The site on this target, a transcriptional regulator from Candidatus Bathyarchaeota, posed a mixed chemical problem. Exposed methionine, proline and leucine side chains lay beside amides and charged groups, so an antibody Fv had to cover nonpolar surface while leaving the neighbouring polar groups with partners or with water. All structures and outcomes described here came from computational prediction, and none was measured.

Target sequence: MVRRSVLDAVNHELRLIRYRLDDIEKTLNIFTPKPVAVQDTALLQLPDHLRCSYLMVASKGECDAVAVSNQTGRCRAIESNYLNQLSRMGWLLKRREGRRVLFRLAPH

Starting Fv: VH: QVQLVESGGGVVKPGGSLRVSCVVSGFTFSYYLMHWVRQAPGKGLEWVSSISHNGAIINYAESVKGRFTISRDNAKNSLYLQMNSLRAEDTAVYYCARLTFSDSAATWIDPWGQGTLVTVSS VL: QAVVTQPPSVSGAPGQRVIISCTGSGSNIGAGTDVHWYQQLPGTAPKLLIYGNNKRASGVPDRFSGSKSGTSASLAITGLQAEDEADYYCQSFDDDDNPVFGGGTKLTVL

Modelled complex:
């Protein structure tokens, strides 16, 4: 059986740890503005191949299927299919620029 | 068991307002984009609106834009459609439906609720 | 406004083969967008029949098959049975990734 004073000490240490973690996160946010993708836990439920394409758009900013293909090593036609699926699912927005289709992250 | 249950249908006069709801169970609602699809009596299926899993992306059919508002409450597993300035041509069964996706290919609409009837009549 | 069209009705005798067409354009089916098919029995909600152009949903008999070519898709029903009498809808997505339904086809079994 654990005495109340020990539980109080443990709880105090847990609060200090939480406070230090919050402080570290604040410092990281100053250097690296929060990317939209890492704040949405639903992203973890996407199939791996779709999540890969999504994260490439998150990393590069607005880009086309060729740019994603160059980074993933999968062919352009496959990446175009994945990016259009993500758009239908509401994860990406797309726009046309002449003959190009550009994809960007949906707002959070 | 996956279930989508619509409610809130009824009779309303032209120019009136009505809100229909869909309560879901059997899956994690907050992972899925949702649709409203309607069917006028004796007519075909017509897409009405969609809302992304977190509400960030919303789309409407041109015929309802400015009059209808889709929303969701993920904590309540609920999807809503607020219908204002209703017209006779809005008379239909309103279906709630999920956008489903697979590892291997595609996105499609499944499952569907049973529908709720909205009648706009003077 | 992308349009996907179906014949308003088709009919066949029991045991026959019928085909329901779904015709789109380069902005939907012709852009490589998948086609899905739904069966709607009278008084009921639509039920998924075929997804991803040619894959049968769970519990759907193999006498139902789908195909896609160019700007068109087809649903084929072989060994036609009385319970197949229903409305059939094809569905795709347009350039803005919004669902587009065909007008529906009423299948009558003679």
């Amino acid at each position: 059986m654990v005495r109340r004073s020990v539980l109080d000490a443990v709880n105090h240490e847990l609060r200090l740890i939480r406070y230090r973690l919050d402080d570290i996160e604040k410092t990281l946010n100053i250097f690296t503005p929060k990317p939209v993708a890492v704040q949405d836990t639903a992203l973890l439920q996407l199939p791996d191949h779709l999540r890969c394409s999504y994260l490439m758009v998150a990393s590069k900013g607005e880009c086309d299927a060729v740019a994603v293909s160059n980074q993933t090593g999968r062919c352009r036609a496959i990446e175009s299919n994945y990016l259009n699926q993500l758009s239908r699912m509401g994860w990406l927005l797309k726009r046309r620029e002449g003959r190009r289709v550009l994809f960007r992250l949906a707002p959070h | 068991q996956v279930q989508l249950v619509e409610s809130g249908g009824g009779v309303v006069k032209p120019g009136g307002s009505l809100r229909v709801s869909c309560v879901v169970s059997g899956f994690t609602f907050s992972y899925y984009l949702m649709h409203w699809v309607r069917q006028a009596p004796g007519k075909g299926l017509e897409w009405v609106s969609s809302i992304s899993h977190n509400g960030a992306i919303i789309n409407y059919a041109e015929s309802v834009k400015g009059r209808f508002t889709i929303s969701r409450d993920n904590a309540k597993n609920s999807l809503y459609l607020q219908m204002n300035s209703l017209r006779a041509e809005d008379t239909a069964v309103y279906y709630c439906a999920r956008l489903t996706f697979s590892d291997s290919a595609a996105t499609w609409i499944d499952p569907w609720g049973q529908g709720t009837l909205v009648t706009v009549s003077s | 406004q992308a349009v996907v069209t179906q014949p308003p009705s088709v009919s066949g005798a029991p045991g026959q083969r019928v085909i329901i067409s779904c015709t789109g354009s380069g902005s939907n089916i012709g852009a490589g967008t998948d086609v899905h098919w739904y069966q709607q029995l009278p008084g009921t909600a639509p039920k998924l029949l075929i997804y991803g152009n040619n894959k049968r949903a769970s519990g759907v008999p193999d006498r139902f098959s789908g195909s896609k070519s160019g700007t068109s898709a087809s649903l084929a029903i072989t060994g036609l049975q009385a319970e197949d009498e229903a409305d059939y809808y094809c569905q795709s997505f347009d350039d803005d990734d919004n669902p587009v339904f065909g007008g529906g086809t009423k299948l009558t079994v003679l």

Residues were numbered sequentially along each chain, not by an antibody numbering scheme. Binder residues are marked heavy or light. Each variant was made from, and compared with, the best design so far, called the template.

In the starting model, heavy L33, L99, F101 and T107 gathered around target M89. Heavy CDR-H2 reached from target D40 to P107, and light CDR-L3 faced the basic target residues R88, K94 and R96.

Heavy A106T, in CDR-H3, ranked about the same as the template. Alanine and threonine alike only grazed target Q85, although neighbouring heavy T107 gained a hydrogen bond to that residue. The position seemed to have room for a small branched side chain but little use for it, and the replacement was not kept.

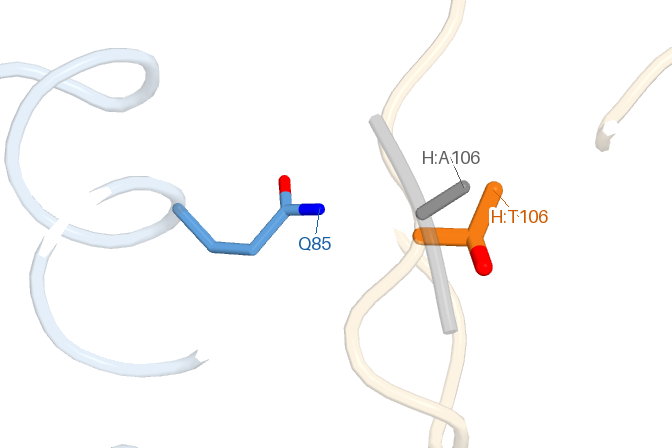
Heavy A106T is shown near target Q85, with the old side chain in gray, the new one in orange and the target in blue, as in all the close-ups. Here and below, any dashes link polar atoms that lie close in one sampled model; a bond that most other predictions lack is treated as absent in the text.

With heavy L33I, in CDR-H1, computed binding went down sharply. Leucine had rested against target M89, whereas the isoleucine variant could not be placed reliably on the target. The isomers share size and hydrophobicity, so shape was the likely cause: branching next to the backbone may have fitted poorly among the residues surrounding the methionine. Leucine stayed.

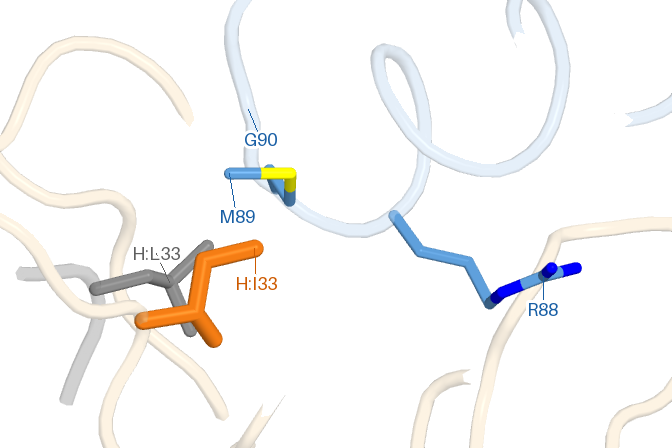
Heavy L33I is shown with target R88, M89 and G90.

Heavy I57Y, in CDR-H2, ranked worse and was discarded. Isoleucine had lain against target L93, A106 and P107. Tyrosine kept the contact with L93 and reached G90 but left the other residues. A long, rigid ring probably suited this nonpolar patch less well than a compact aliphatic group.

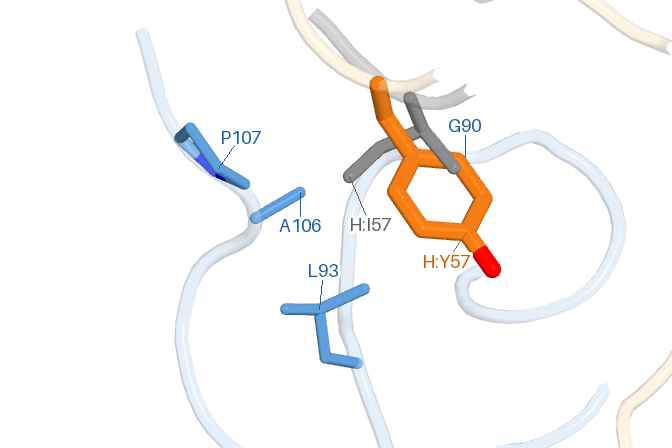
Heavy I57Y is shown with target G90, L93, A106 and P107.

Computed binding held level with heavy Y31V, in CDR-H1. Valine touched target A42 and Q45 just as tyrosine had, and heavy T107 picked up a hydrogen bond to target R88. The ring and its hydroxyl therefore appeared dispensable for covering this helix. With no advantage to the change, the template kept tyrosine.

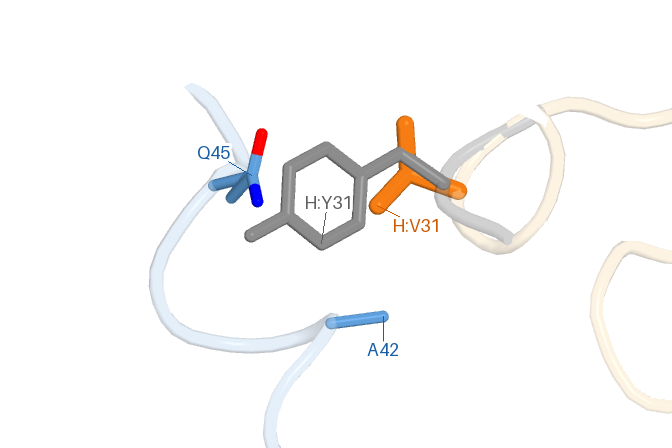
Heavy Y31V is shown with target A42 and Q45.

Heavy F101R, in CDR-H3, ranked far worse. Phenylalanine had contacted both target P47 and M89. Arginine still met M89 and formed a hydrogen bond to the backbone of target Q45, but it lost the proline. The new bond evidently did not make up for placing a flexible, charged group where a flat ring had covered nonpolar surface, and the variant was dropped.

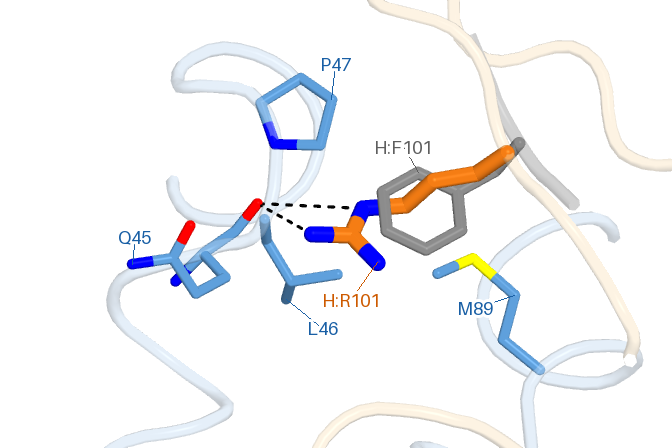
Heavy F101R is shown with target Q45, L46, P47 and M89.

The combination heavy F101P + light F93Q + light D97S sent computed binding steeply down and was rejected. In the template, heavy F101 covered target P47 and M89, light F93 lay against target R88, and light D97 formed salt bridges with target R88 and K94 and a hydrogen bond with S87. The variant had no dependable bound model. It removed aromatic surface and a charge while constraining the CDR-H3 backbone, so the loss could not be assigned to any one replacement.

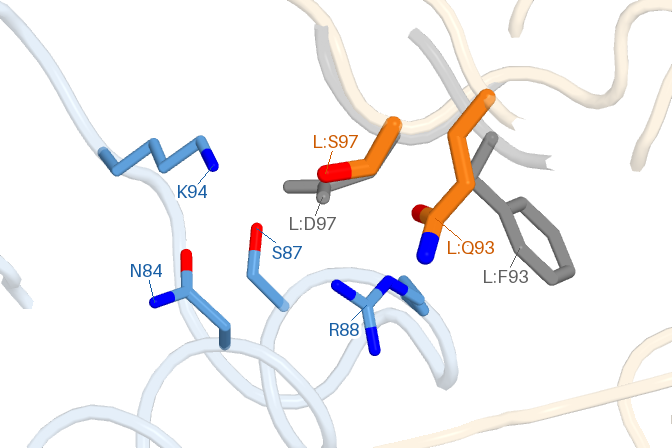
Light D97S and light F93Q are shown with target N84, S87, R88 and K94, with the variant laid onto the template's pose.

Light D95E, in CDR-L3, left the ranking essentially unchanged. Glutamate preserved the salt bridge with target R96 and the backbone hydrogen bonds to K94 and R96, and adjacent light D96 also paired with the arginine. Main-chain bonding need not depend on side-chain length, and a flexible arginine could plausibly meet either acid. Aspartate was retained.

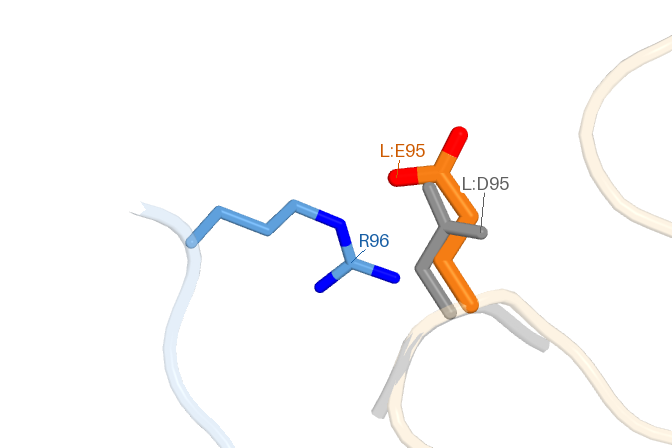
Light D95E is shown with target R96.

Heavy S52V + S102F + T107V ranked far worse and was set aside. The original serines had only brushed the target, heavy S52 at G90 and heavy S102 at P47, while heavy T107 had touched target M89. No trustworthy complex emerged for the variant. Exchanging these hydroxyl-bearing residues for nonpolar ones may have crowded the interface or altered the loops, but the individual effects were not separable.

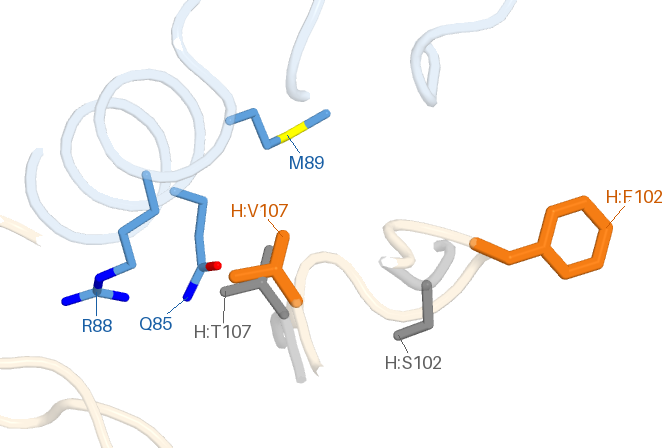
Heavy T107V and S102F are shown with target Q85, R88 and M89.

Computed binding went down with heavy N54T, in CDR-H2. Asparagine had made marginal contact with target D40, P107 and H108, of which threonine kept only P107. Elsewhere, the salt bridge to target R96 passed from light D95 to light D96. These small shifts did not clearly explain the result, although asparagine often supports turns that threonine accommodates poorly. The template was unchanged.

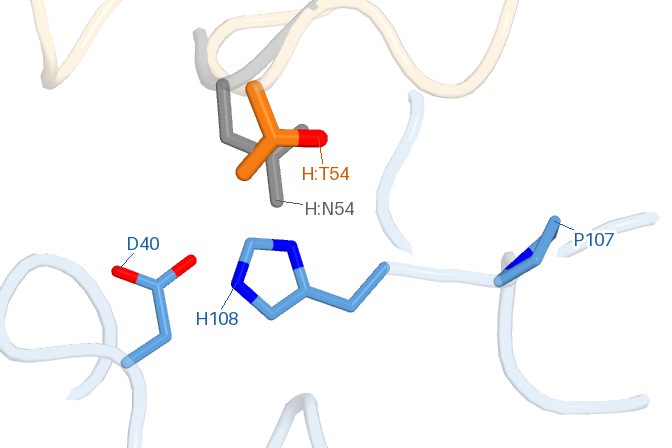
Heavy N54T is shown with target D40, P107 and H108.

Heavy T107D, in CDR-H3, ranked better. Threonine had contacted target M89, whereas aspartate formed a salt bridge with target R88. Light D97 lost its own bridge to that arginine, and heavy I57 gained contact with target L92. The heavy chain thus took over the pairing with R88, perhaps because it presented the carboxylate from a more favorable direction. This variant became the template.

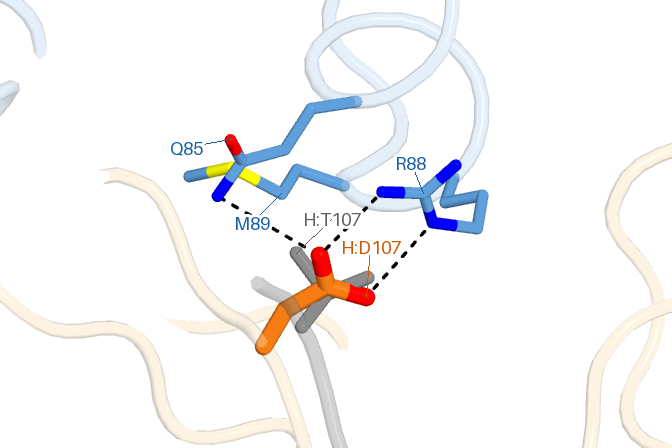
Heavy T107D is shown with target Q85, R88 and M89.

On that background, computed binding went up with light D97N, in CDR-L3. Asparagine gave up the salt bridge to target K94, kept the hydrogen bond to S87 and the packing against S87 and R88, and added hydrogen bonds to the side chain and backbone of target N84. An amide can donate as well as accept hydrogen bonds, which probably suited this polar helix face. With heavy D107 already paired to R88, a further acid nearby may also have been unnecessary. The replacement was carried forward.

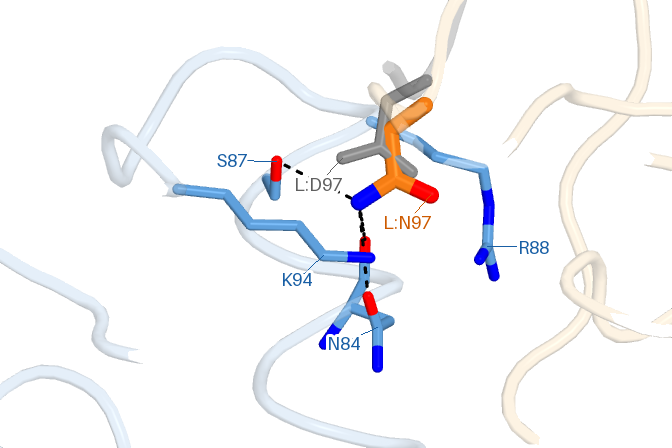
Light D97N is shown with target N84, S87, R88 and K94.

Heavy A106S made no appreciable difference to the ranking and was not adopted. In this template heavy A106 formed a hydrogen bond to target Q85 through its backbone, and serine did the same, while heavy D103 gained contact with target P47. As with threonine earlier, a hydroxyl at this position seemed to add nothing useful.

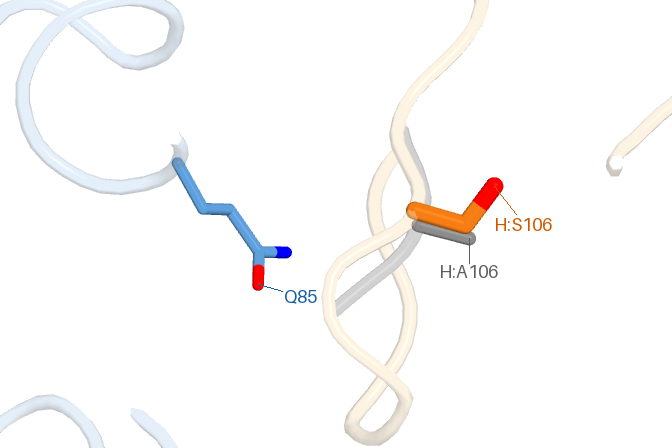
Heavy A106S is shown with target Q85.

For heavy Y31E + heavy D107Y + light F93Q, computed binding went down a long way, and the template stood. Heavy Y31 had covered target A42 and Q45, while heavy D107 and light F93 had both engaged target R88. The variant's position on the target was uncertain. Removing the arginine's acidic partner together with its aromatic neighbour was a plausible cause, though the new charge at heavy position 31 could also have contributed. Light F93Q had now appeared twice among large losses, but never alone.

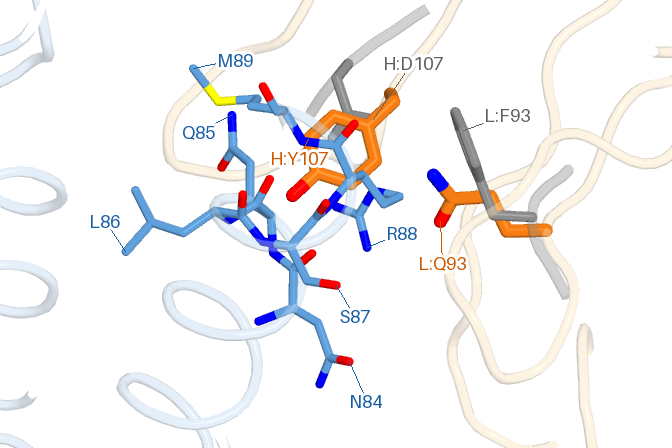
Heavy D107Y and light F93Q are shown with target N84, Q85, L86, S87, R88 and M89, with the variant laid onto the template's pose.

Heavy I57V + heavy F101Y + light F93W ranked better, and all three replacements entered the template. Heavy V57 kept contact with target G90 and L93 but no longer reached L92 or A106. Heavy Y101 covered target P47 and M89 as phenylalanine had, and light W93 remained against target R88. Light N97 gained a hydrogen bond to R88, while heavy S52 lost its packing on target G90.

Each replacement preserved the aliphatic or aromatic character of its position. The broader indole may have offered the arginine a better surface, but no variant isolated that effect. Valine's tolerance of a smaller footprint also suggested that the earlier difficulty with heavy I57Y lay in bulk or shape more than in lost contacts.

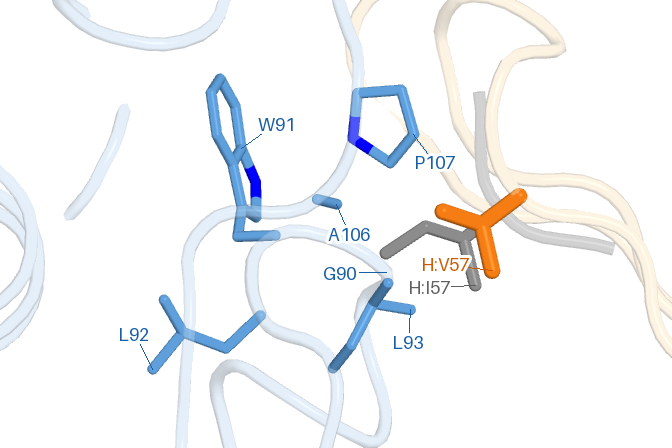
Heavy I57V is shown with target G90, W91, L92, L93, A106 and P107.

The ranking stayed about level with heavy S104L, in CDR-H3. Serine had been at the very edge of contact with target H49, and leucine came no closer to engaging it. The added nonpolar surface presumably faced solvent, and serine was kept.

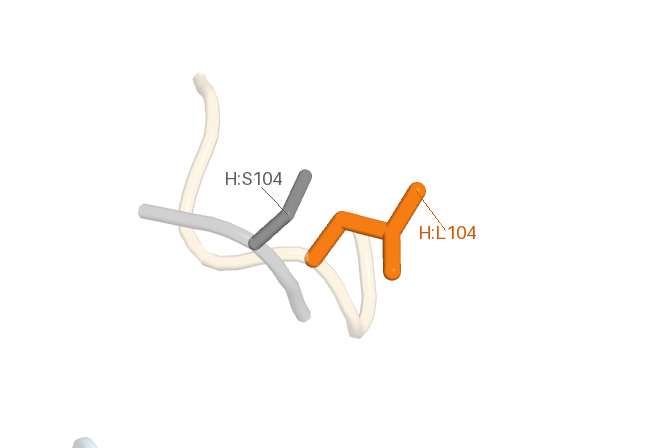
Heavy S104L is shown with no target residue close enough to be drawn.

Heavy H53S, in CDR-H2, ranked worse. Histidine had formed a hydrogen bond with target D40 while its ring lay against target A42 and W91. Serine made no consistent contact with the target, and heavy V57 also lost touch with target G90. The short side chain was apparently unable to reach the acid or fill the space left by the imidazole, so histidine remained.

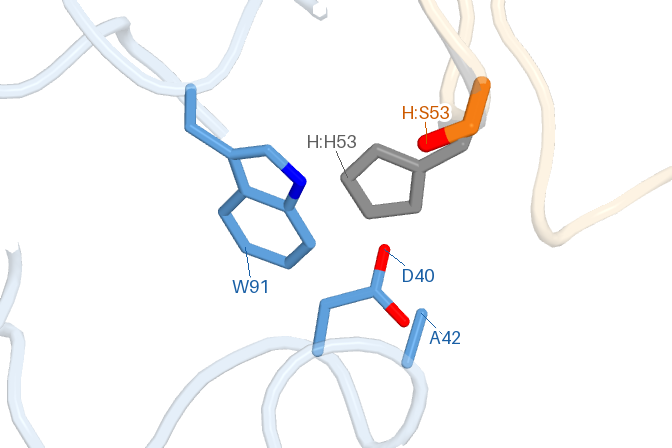
Heavy H53S is shown with target D40, A42 and W91.

The best design overall carried heavy I57V + F101Y + T107D and light F93W + D97N. It ranked far better than the starting Fv, and its interface was predicted with confidence.

Final Fv: VH: QVQLVESGGGVVKPGGSLRVSCVVSGFTFSYYLMHWVRQAPGKGLEWVSSISHNGAVINYAESVKGRFTISRDNAKNSLYLQMNSLRAEDTAVYYCARLTYSDSAADWIDPWGQGTLVTVSS VL: QAVVTQPPSVSGAPGQRVIISCTGSGSNIGAGTDVHWYQQLPGTAPKLLIYGNNKRASGVPDRFSGSKSGTSASLAITGLQAEDEADYYCQSWDDDNNPVFGGGTKLTVL

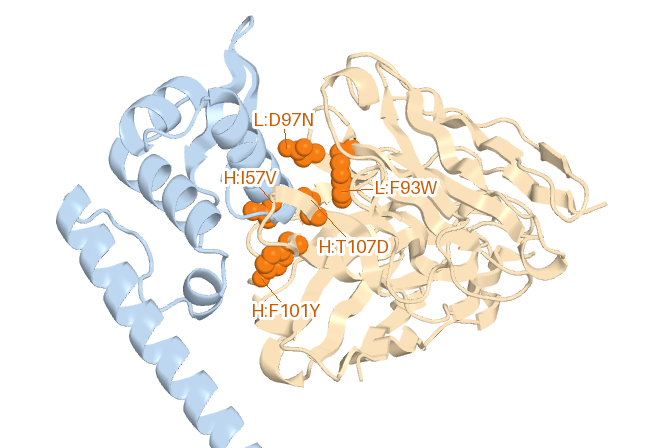
The whole final complex is shown with the target in pale blue, the binder in pale orange and the side chains that differ from the start as orange spheres.

Taken together, the predictions favored a well-fitted nonpolar cover for target M89 and P47, supplied by leucines at heavy positions 33 and 99 and an aromatic ring at heavy 101. Around target R88 they favored an aspartate at heavy 107, an aromatic residue at light 93 and, with that aspartate present, an asparagine at light 97 bonding to target N84, S87 and R88. In CDR-H2, they preferred histidine at heavy 53 for target D40, A42 and W91, asparagine at heavy 54, and a compact aliphatic residue at heavy 57 against target L93.

Heavy positions 31, 104 and 106 and light position 95 tolerated the single replacements tried without predicted benefit. The changes to avoid, according to the models, were isoleucine at heavy 33, arginine at heavy 101, serine at heavy 53, threonine at heavy 54 and tyrosine at heavy 57. Combinations that stripped several partners from target R88, or introduced several nonpolar side chains in place of small polar ones, were also strongly disfavored.